The binder covered a largely nonpolar patch of β-strands on a DUF6129 domain-containing protein from Gammaproteobacteria, together with the loops and acidic helical residues at its rim.

Target sequence: MIAEERLDQIAEVVRRAGLSTETIGALREAFTDVHFTHCSDDDISVGKPVRSAEGFKLYLVDGREHCLVLTDDPANATGIVLAEVDEED

Starting binder sequence: SKKSEKEIRELIKKRAKELKAYAKEQGIDALVTKKFLEEIKEVAEERAKKERNFSRLVKKINGSFNQGFLLLKIFLENYPGDLSYKLRFQ

In the starting design, the binder's third helix lay across target Thr37, Cys39, Val61, Leu68 and Val81 and reached the rim from Asp43 to Val46. A short binder strand, Lys86 to Arg88, paired with the backbone of target His66 and Leu68. All structures and binding outcomes were computed, and none was tested by experiment. Each trial edited the binder and was compared with the working design, the best so far, which at first was the starting sequence.

Trial 1 changed Leu70 to Phe in the third helix and Lys86 to Ile in the strand. According to the prediction, the variant bound worse than the working design. Binder Leu70 had rested against target Cys39, Asp43 and Ile44, while Lys86 supplied backbone hydrogen bonds. The ring may have been too bulky, but the variant could not be placed reliably and neither edit was isolated.

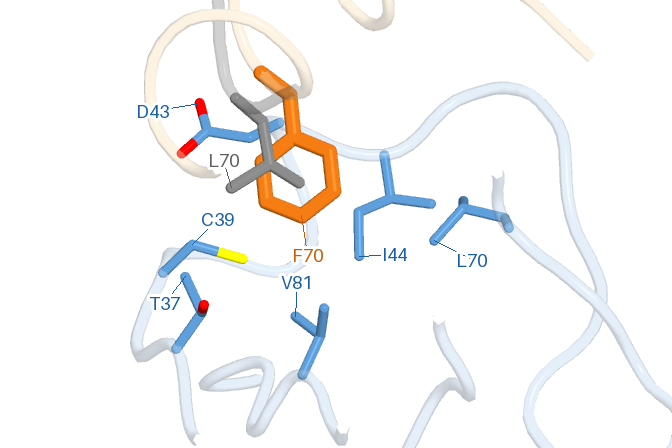
Binder Leu70 to Phe near target Cys39, Asp43 and Ile44, with the old side chain gray, the new one orange and target residues blue. These views use one predicted model apiece and draw its polar contacts as dashes; only those that persist from model to model count as bonds in the text.

Given Asn66 to Arg, Leu71 to Phe and Ile74 to Met, all in the third helix, predicted binding in trial 2 stayed about level. Binder Asn66 had grazed target Asp42 and Asp43, Leu71 had touched target Leu70, and Ile74 had sat among target Thr37, Val61, Leu68 and Val81. Keeping positions 71 and 74 nonpolar may have made the edits tolerable, although the new contacts were uncertain.

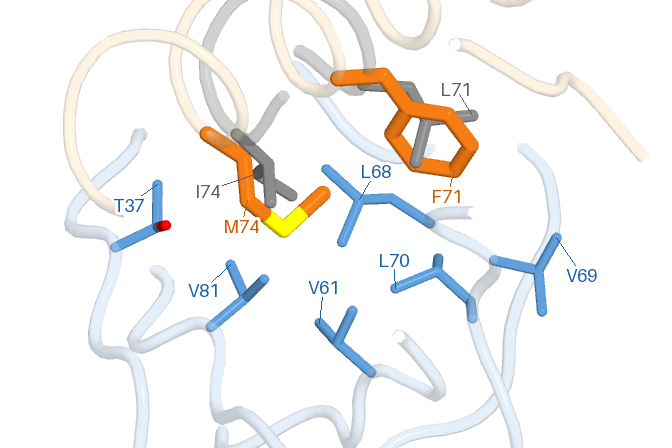
Binder Ile74 to Met and Leu71 to Phe, with target Thr37, Val61, Leu68, Leu70 and Val81.

When the binder took on Leu71 to Arg and Phe75 to Met in trial 3, the computed result was a loss of binding. These third-helix residues had leaned on target Leu70 and Leu68, respectively. No dependable arrangement emerged, but a charge beside those leucines was a plausible liability.

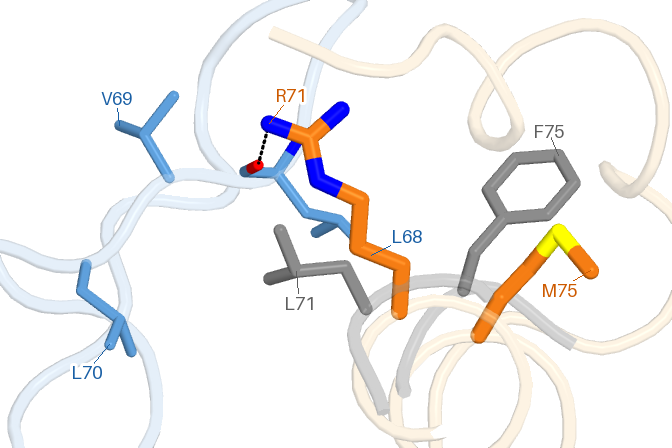
Binder Leu71 to Arg and Phe75 to Met, with target Leu68, Val69 and Leu70.

Trial 4 combined Arg47 to Ser in the second helix with Asn66 to Lys and Ile74 to Lys. The variant was predicted to bind worse. Binder Arg47 had lain against target Val46, which serine might not reach, and Lys74 would have brought a charge into the nonpolar patch. Both explanations were inferences, since the binder's position was unresolved.

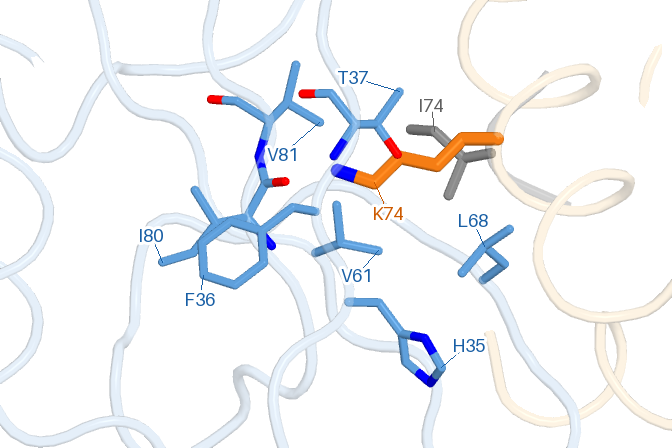
Binder Ile74 to Lys, overlaid on the working design's pose, with target Thr37, Val61, Leu68 and Val81.

With Leu71 to Arg and Ile74 to Tyr in trial 5, modelled binding dropped. Both original side chains had met nonpolar groups on the target's strands, and their replacements had no trustworthy placement. Arginine is costly to bury, and tyrosine may have overfilled the space between target Thr37, Val61, Leu68 and Val81.

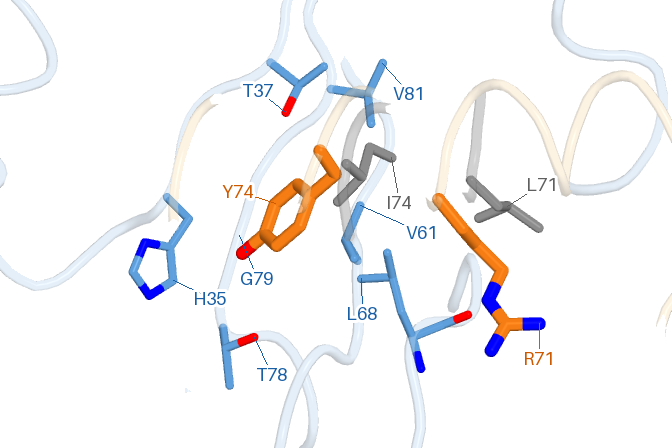
Binder Ile74 to Tyr and Leu71 to Arg, with target His35, Thr37, Val61, Leu68 and Val81.

Trial 6 introduced Ser64 to Asn and Leu70 to Phe in the third helix, and the predicted result was weaker binding. Binder Ser64 had only brushed target Ser45, whereas Leu70 had fitted against target Cys39, Asp43 and Ile44. The new geometry was uncertain, but a second loss with Phe70 strengthened the suspicion that a rigid ring suited this site poorly.

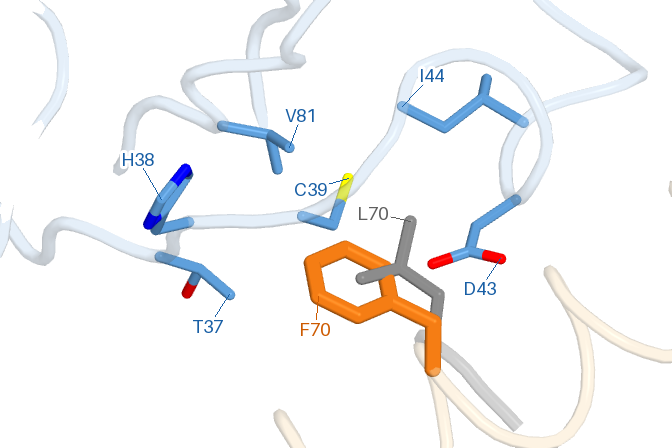
Binder Leu70 to Phe, with target Thr37, His38, Cys39, Asp43 and Ile44.

The trial 7 variant carried Arg47 to Ile, Gly63 to Ala and Phe75 to Pro, and by the prediction it bound worse. Binder Arg47 and Phe75 had contacted target Val46 and Leu68, respectively, and the backbone of binder Gly63, in the third helix, had hydrogen-bonded to target Ser45. Proline lacks a backbone hydrogen-bond donor and may have disrupted that helix, though no reliable complex was available to show it.

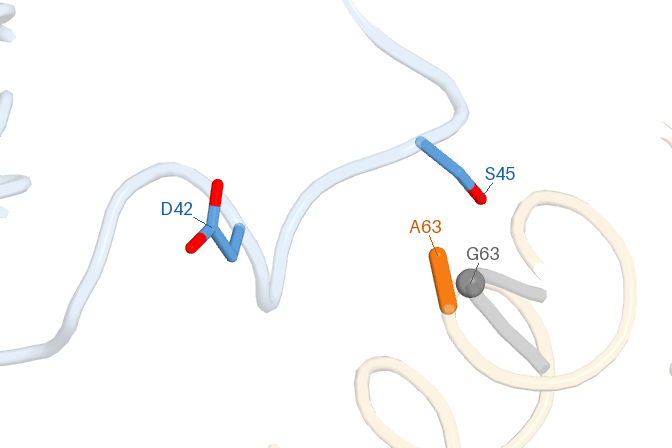
Binder Gly63 to Ala, overlaid on the working design's pose, with target Asp42 and Ser45.

Given Tyr79 to Ser in the loop after the third helix and Leu87 to Arg in the strand, computed binding fell in trial 8. Both original residues had pressed against target Leu68. The new contacts could not be assigned, but a small polar residue and a charged one would probably have covered that leucine less well.

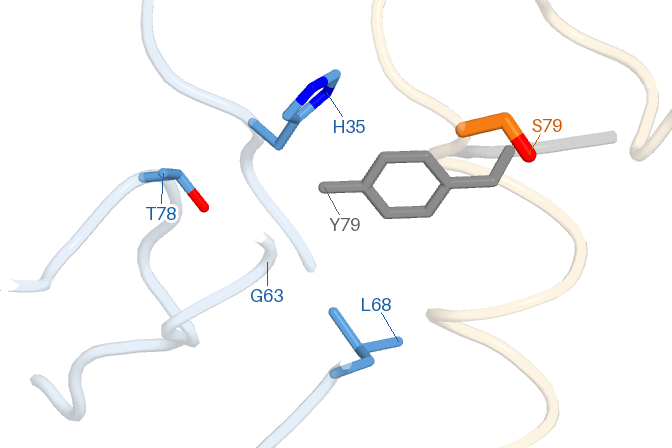
Binder Tyr79 to Ser, overlaid on the working design's pose, with target His35, Gly63, Leu68 and Thr78.

In trial 9, Ile74 to Met, Tyr85 to Asp and Lys86 to Glu brought a predicted loss of binding. Binder Tyr85, just before the strand, had hydrogen-bonded to the backbone of target Gly63 and lain against target His66 and Cys67. The variant found no convincing position. Because Met74 had been tolerated in trial 2, the lost ring or the added negative charges seemed likelier causes.

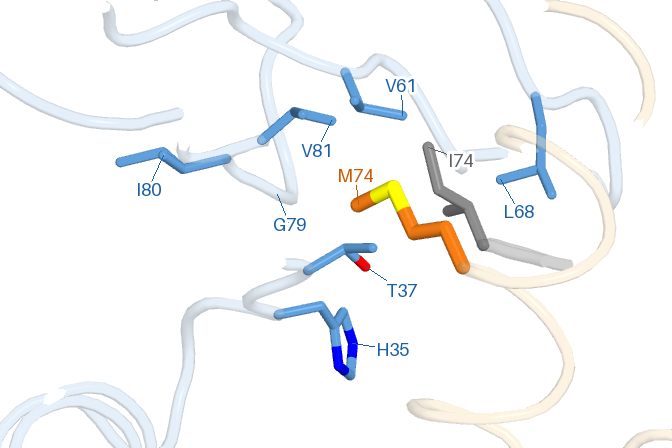
Binder Ile74 to Met, with target Thr37, Val61, Leu68 and Val81.

Trial 10 changed Leu83 to Pro in the loop, and Lys86 to Arg and Arg88 to Lys in the strand. According to the prediction, the variant bound about as well as the working design and was not kept. Position 83 made no lasting target contact in either form. Binder Lys88 still touched target Cys67 but no longer Val69, and the backbone bonds to target His66 and Leu68 survived, as might be expected of conservative edits.

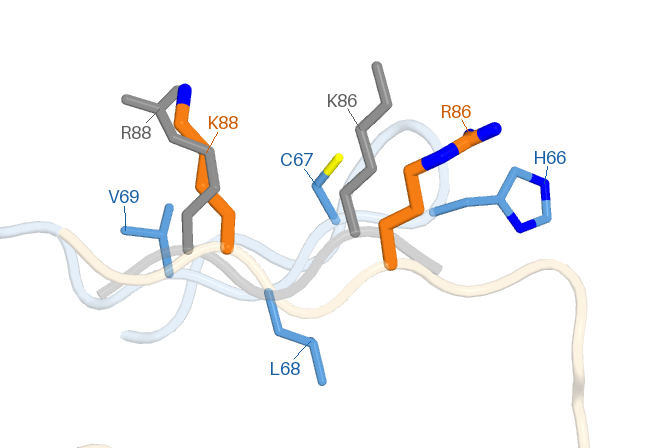
Binder Arg88 to Lys and Lys86 to Arg, with target His66, Cys67, Leu68 and Val69.

With Leu71 to Arg, Ile74 to Gln and Phe89 to Met in trial 11, predicted binding declined. Binder Leu71 and Ile74 had covered the target's strands, and Phe89, in the tail, had met target Val46. The new pose was doubtful, but every variant containing Arg71 had fared worse, consistent with a patch that disfavored polar groups.

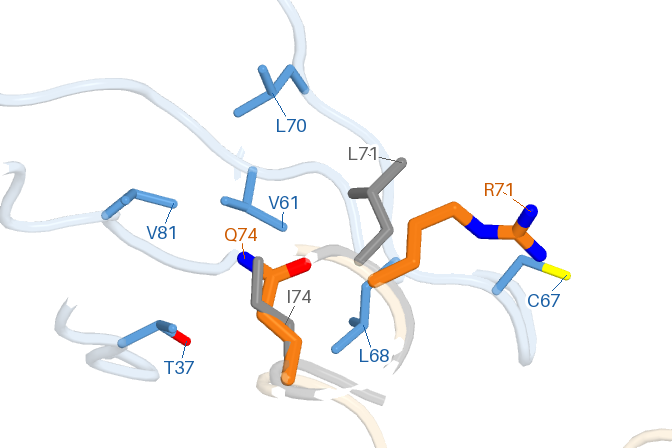
Binder Ile74 to Gln and Leu71 to Arg, with target Thr37, Val61, Leu68, Leu70 and Val81.

When the third helix took on Gln67 to Ile and Leu70 to Glu in trial 12, the modelled result was a loss of binding. Binder Gln67 had hydrogen-bonded to target Asp43, Ser45 and Val46 and touched Ile44. Isoleucine cannot form side-chain hydrogen bonds, and Glu70 would have put a negative charge beside target Asp43. Either could have mattered, but the complex was too uncertain to tell.

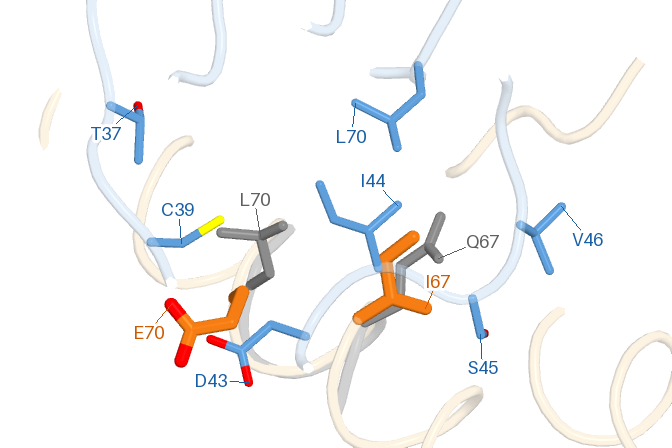
Binder Gln67 to Ile and Leu70 to Glu, overlaid on the working design's pose, with target Cys39, Asp43, Ile44, Ser45 and Val46.

The trial 13 variant, with Glu5 to Leu and Lys6 to Glu in the first helix, was predicted to bind much like the working design. Neither position engaged the target steadily, before or after. Elsewhere, binder Gln67 lost some of its hold on target Ile44 to Val46, while gains included a salt bridge from binder Glu77 to target Arg28. These shifts may have offset each other, and the starting sequence remained the working design.

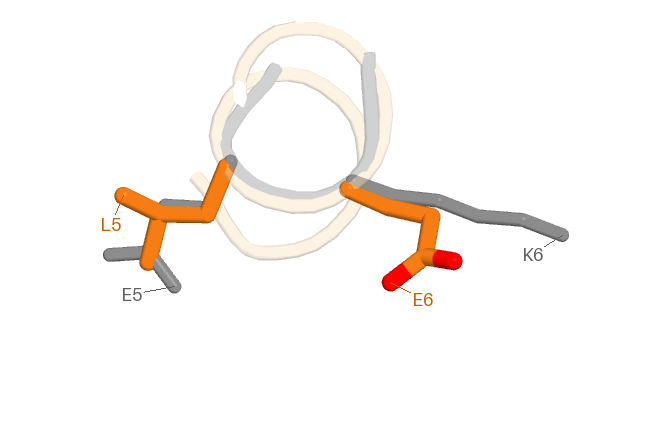
Binder Glu5 to Leu and Lys6 to Glu, with the old binder overlaid on the new pose and no target residue near enough to draw.

Given Ser64 to Val and Phe89 to Leu in trial 14, predicted binding rose sharply, and both edits entered the working design. Binder Val64 only skimmed target Ser45, as serine had, and Leu89 lightly touched target Val46 and Val69 where phenylalanine had rested on Val46. Elsewhere, binder Glu77 gained a salt bridge to target Arg28, Tyr79 a hydrogen bond to target Thr78, and Tyr85 a contact with target Gly63, while Arg88 left target Cys67. The edited residues' own contacts did not explain the gain; together they may have let the binder seat better.

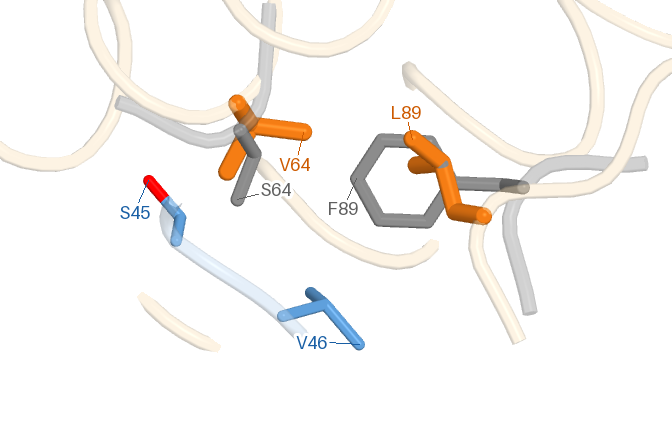
Binder Phe89 to Leu and Ser64 to Val, with target Ser45 and Val46.

Trial 15 changed Asn78 to Ser at the end of the third helix and Lys86 to Thr, and the computed result was weaker binding. Binder Ser78 still touched target His35 but lacked asparagine's hydrogen bond to target Thr37, perhaps for want of reach. Thr86 kept the backbone pairing but lost the contact lysine had made with target Cys67 in the working design. The salt bridge to target Arg28 and some packing by binder Ile74 and Tyr79 also disappeared, although Tyr79 gained a bond to the backbone of target Gly63. Neither edit was kept.

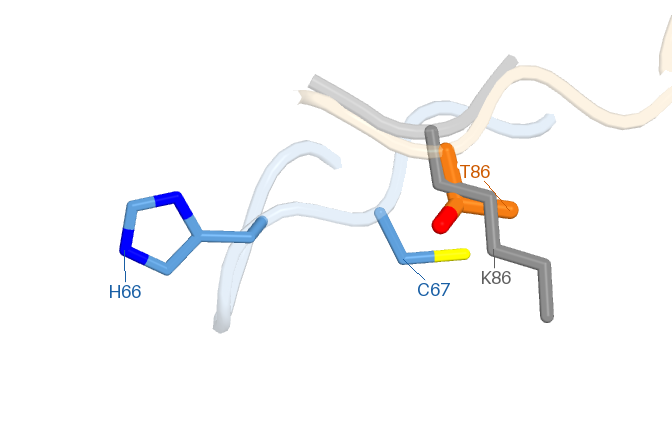
Binder Lys86 to Thr, with target His66 and Cys67.

Trial 16 combined Ser4 to Asn in the first helix with Ile61 to Thr and Gly63 to Ala in the third. According to the prediction, the variant bound far better, and it became the working design. Positions 4 and 61 had no persistent target contact in either form. Binder Ala63 traded glycine's backbone hydrogen bond to target Ser45 for glancing contact with Asp42, Asp43 and Ser45, and binder Tyr85 stopped packing against target Gly63. Alanine may have steadied the helix, but the contacts left the improvement unexplained.

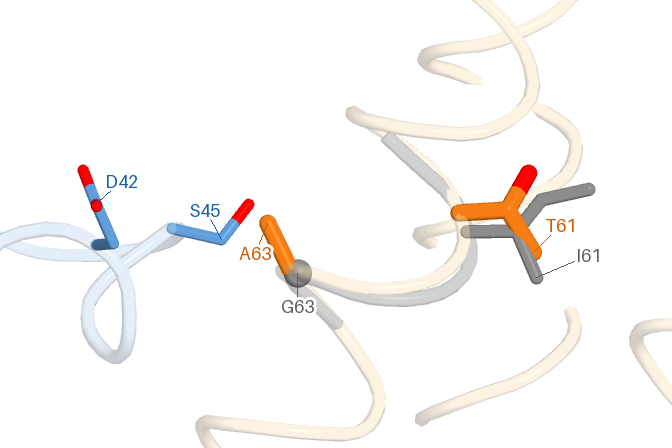
Binder Gly63 to Ala and Ile61 to Thr, with target Asp42 and Ser45.

With Lys41 to Phe in the second helix, Ala63 to Gly, and Gly81 to Glu in the loop, modelled binding stayed about level in trial 17, and the working design was retained. Binder positions 41 and 81 had no steady partner before or after, while Gly63 regained its backbone bond to target Ser45. This reversal argued against crediting Ala63 alone for the preceding gain, although the accompanying edits could have masked a cost.

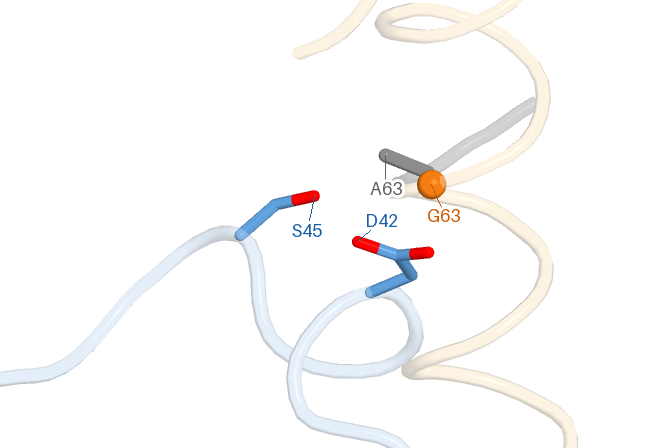
Binder Ala63 to Gly, with target Asp42 and Ser45.

When the binder took on Asn66 to Val, Phe75 to Asp and Leu87 to Ile in trial 18, the predicted result was a large loss of binding. Binder Asn66 had lain against target Asp43, and Phe75 and Leu87 against target Leu68. The variant had no credible pose. A carboxylate in place of a ring beside that leucine seemed the likeliest cause, though it was not tested alone.

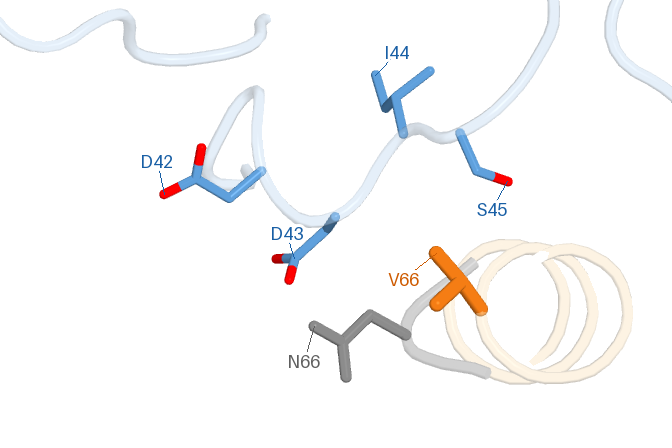
Binder Asn66 to Val, with target Asp42, Asp43, Ile44 and Ser45.

The best design overall came from trial 16 and carried Ser4 to Asn, Ile61 to Thr, Gly63 to Ala, Ser64 to Val and Phe89 to Leu. It was predicted to bind far better than the start, and its interface was modelled with confidence.

Final binder sequence: SKKNEKEIRELIKKRAKELKAYAKEQGIDALVTKKFLEEIKEVAEERAKKERNFSRLVKKTNAVFNQGFLLLKIFLENYPGDLSYKLRLQ

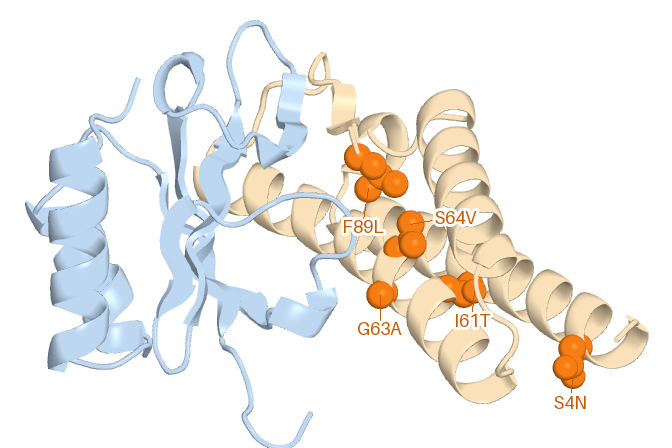
The whole final complex, with the target pale blue, the binder pale orange and side chains that differ from the start as orange spheres.

Overall, the predictions favored a nonpolar binder face: leucine at 70 against target Cys39 and Ile44, isoleucine or perhaps methionine at 74 over the strands, and Leu71, Phe75, Tyr79, Tyr85 and Leu87 around target Leu68. Polar contacts framed this core, with binder Gln67 bonding to target Asp43, Ser45 and Val46, Arg47 to target Ser45, Glu77 to target Arg28, and Asn78 to target Thr37. Binder positions 86 and 88 paired with the target's backbone and tolerated an exchange of lysine and arginine. The predictions also favored Val64 with Leu89, and Asn4 with Thr61 and Ala63, though only as groups. They disfavored combinations that put charge at binder positions 70, 71, 74, 75, 85 or 87, an aromatic ring at 70 or 74, proline within the third helix, or serine at 78 or 79.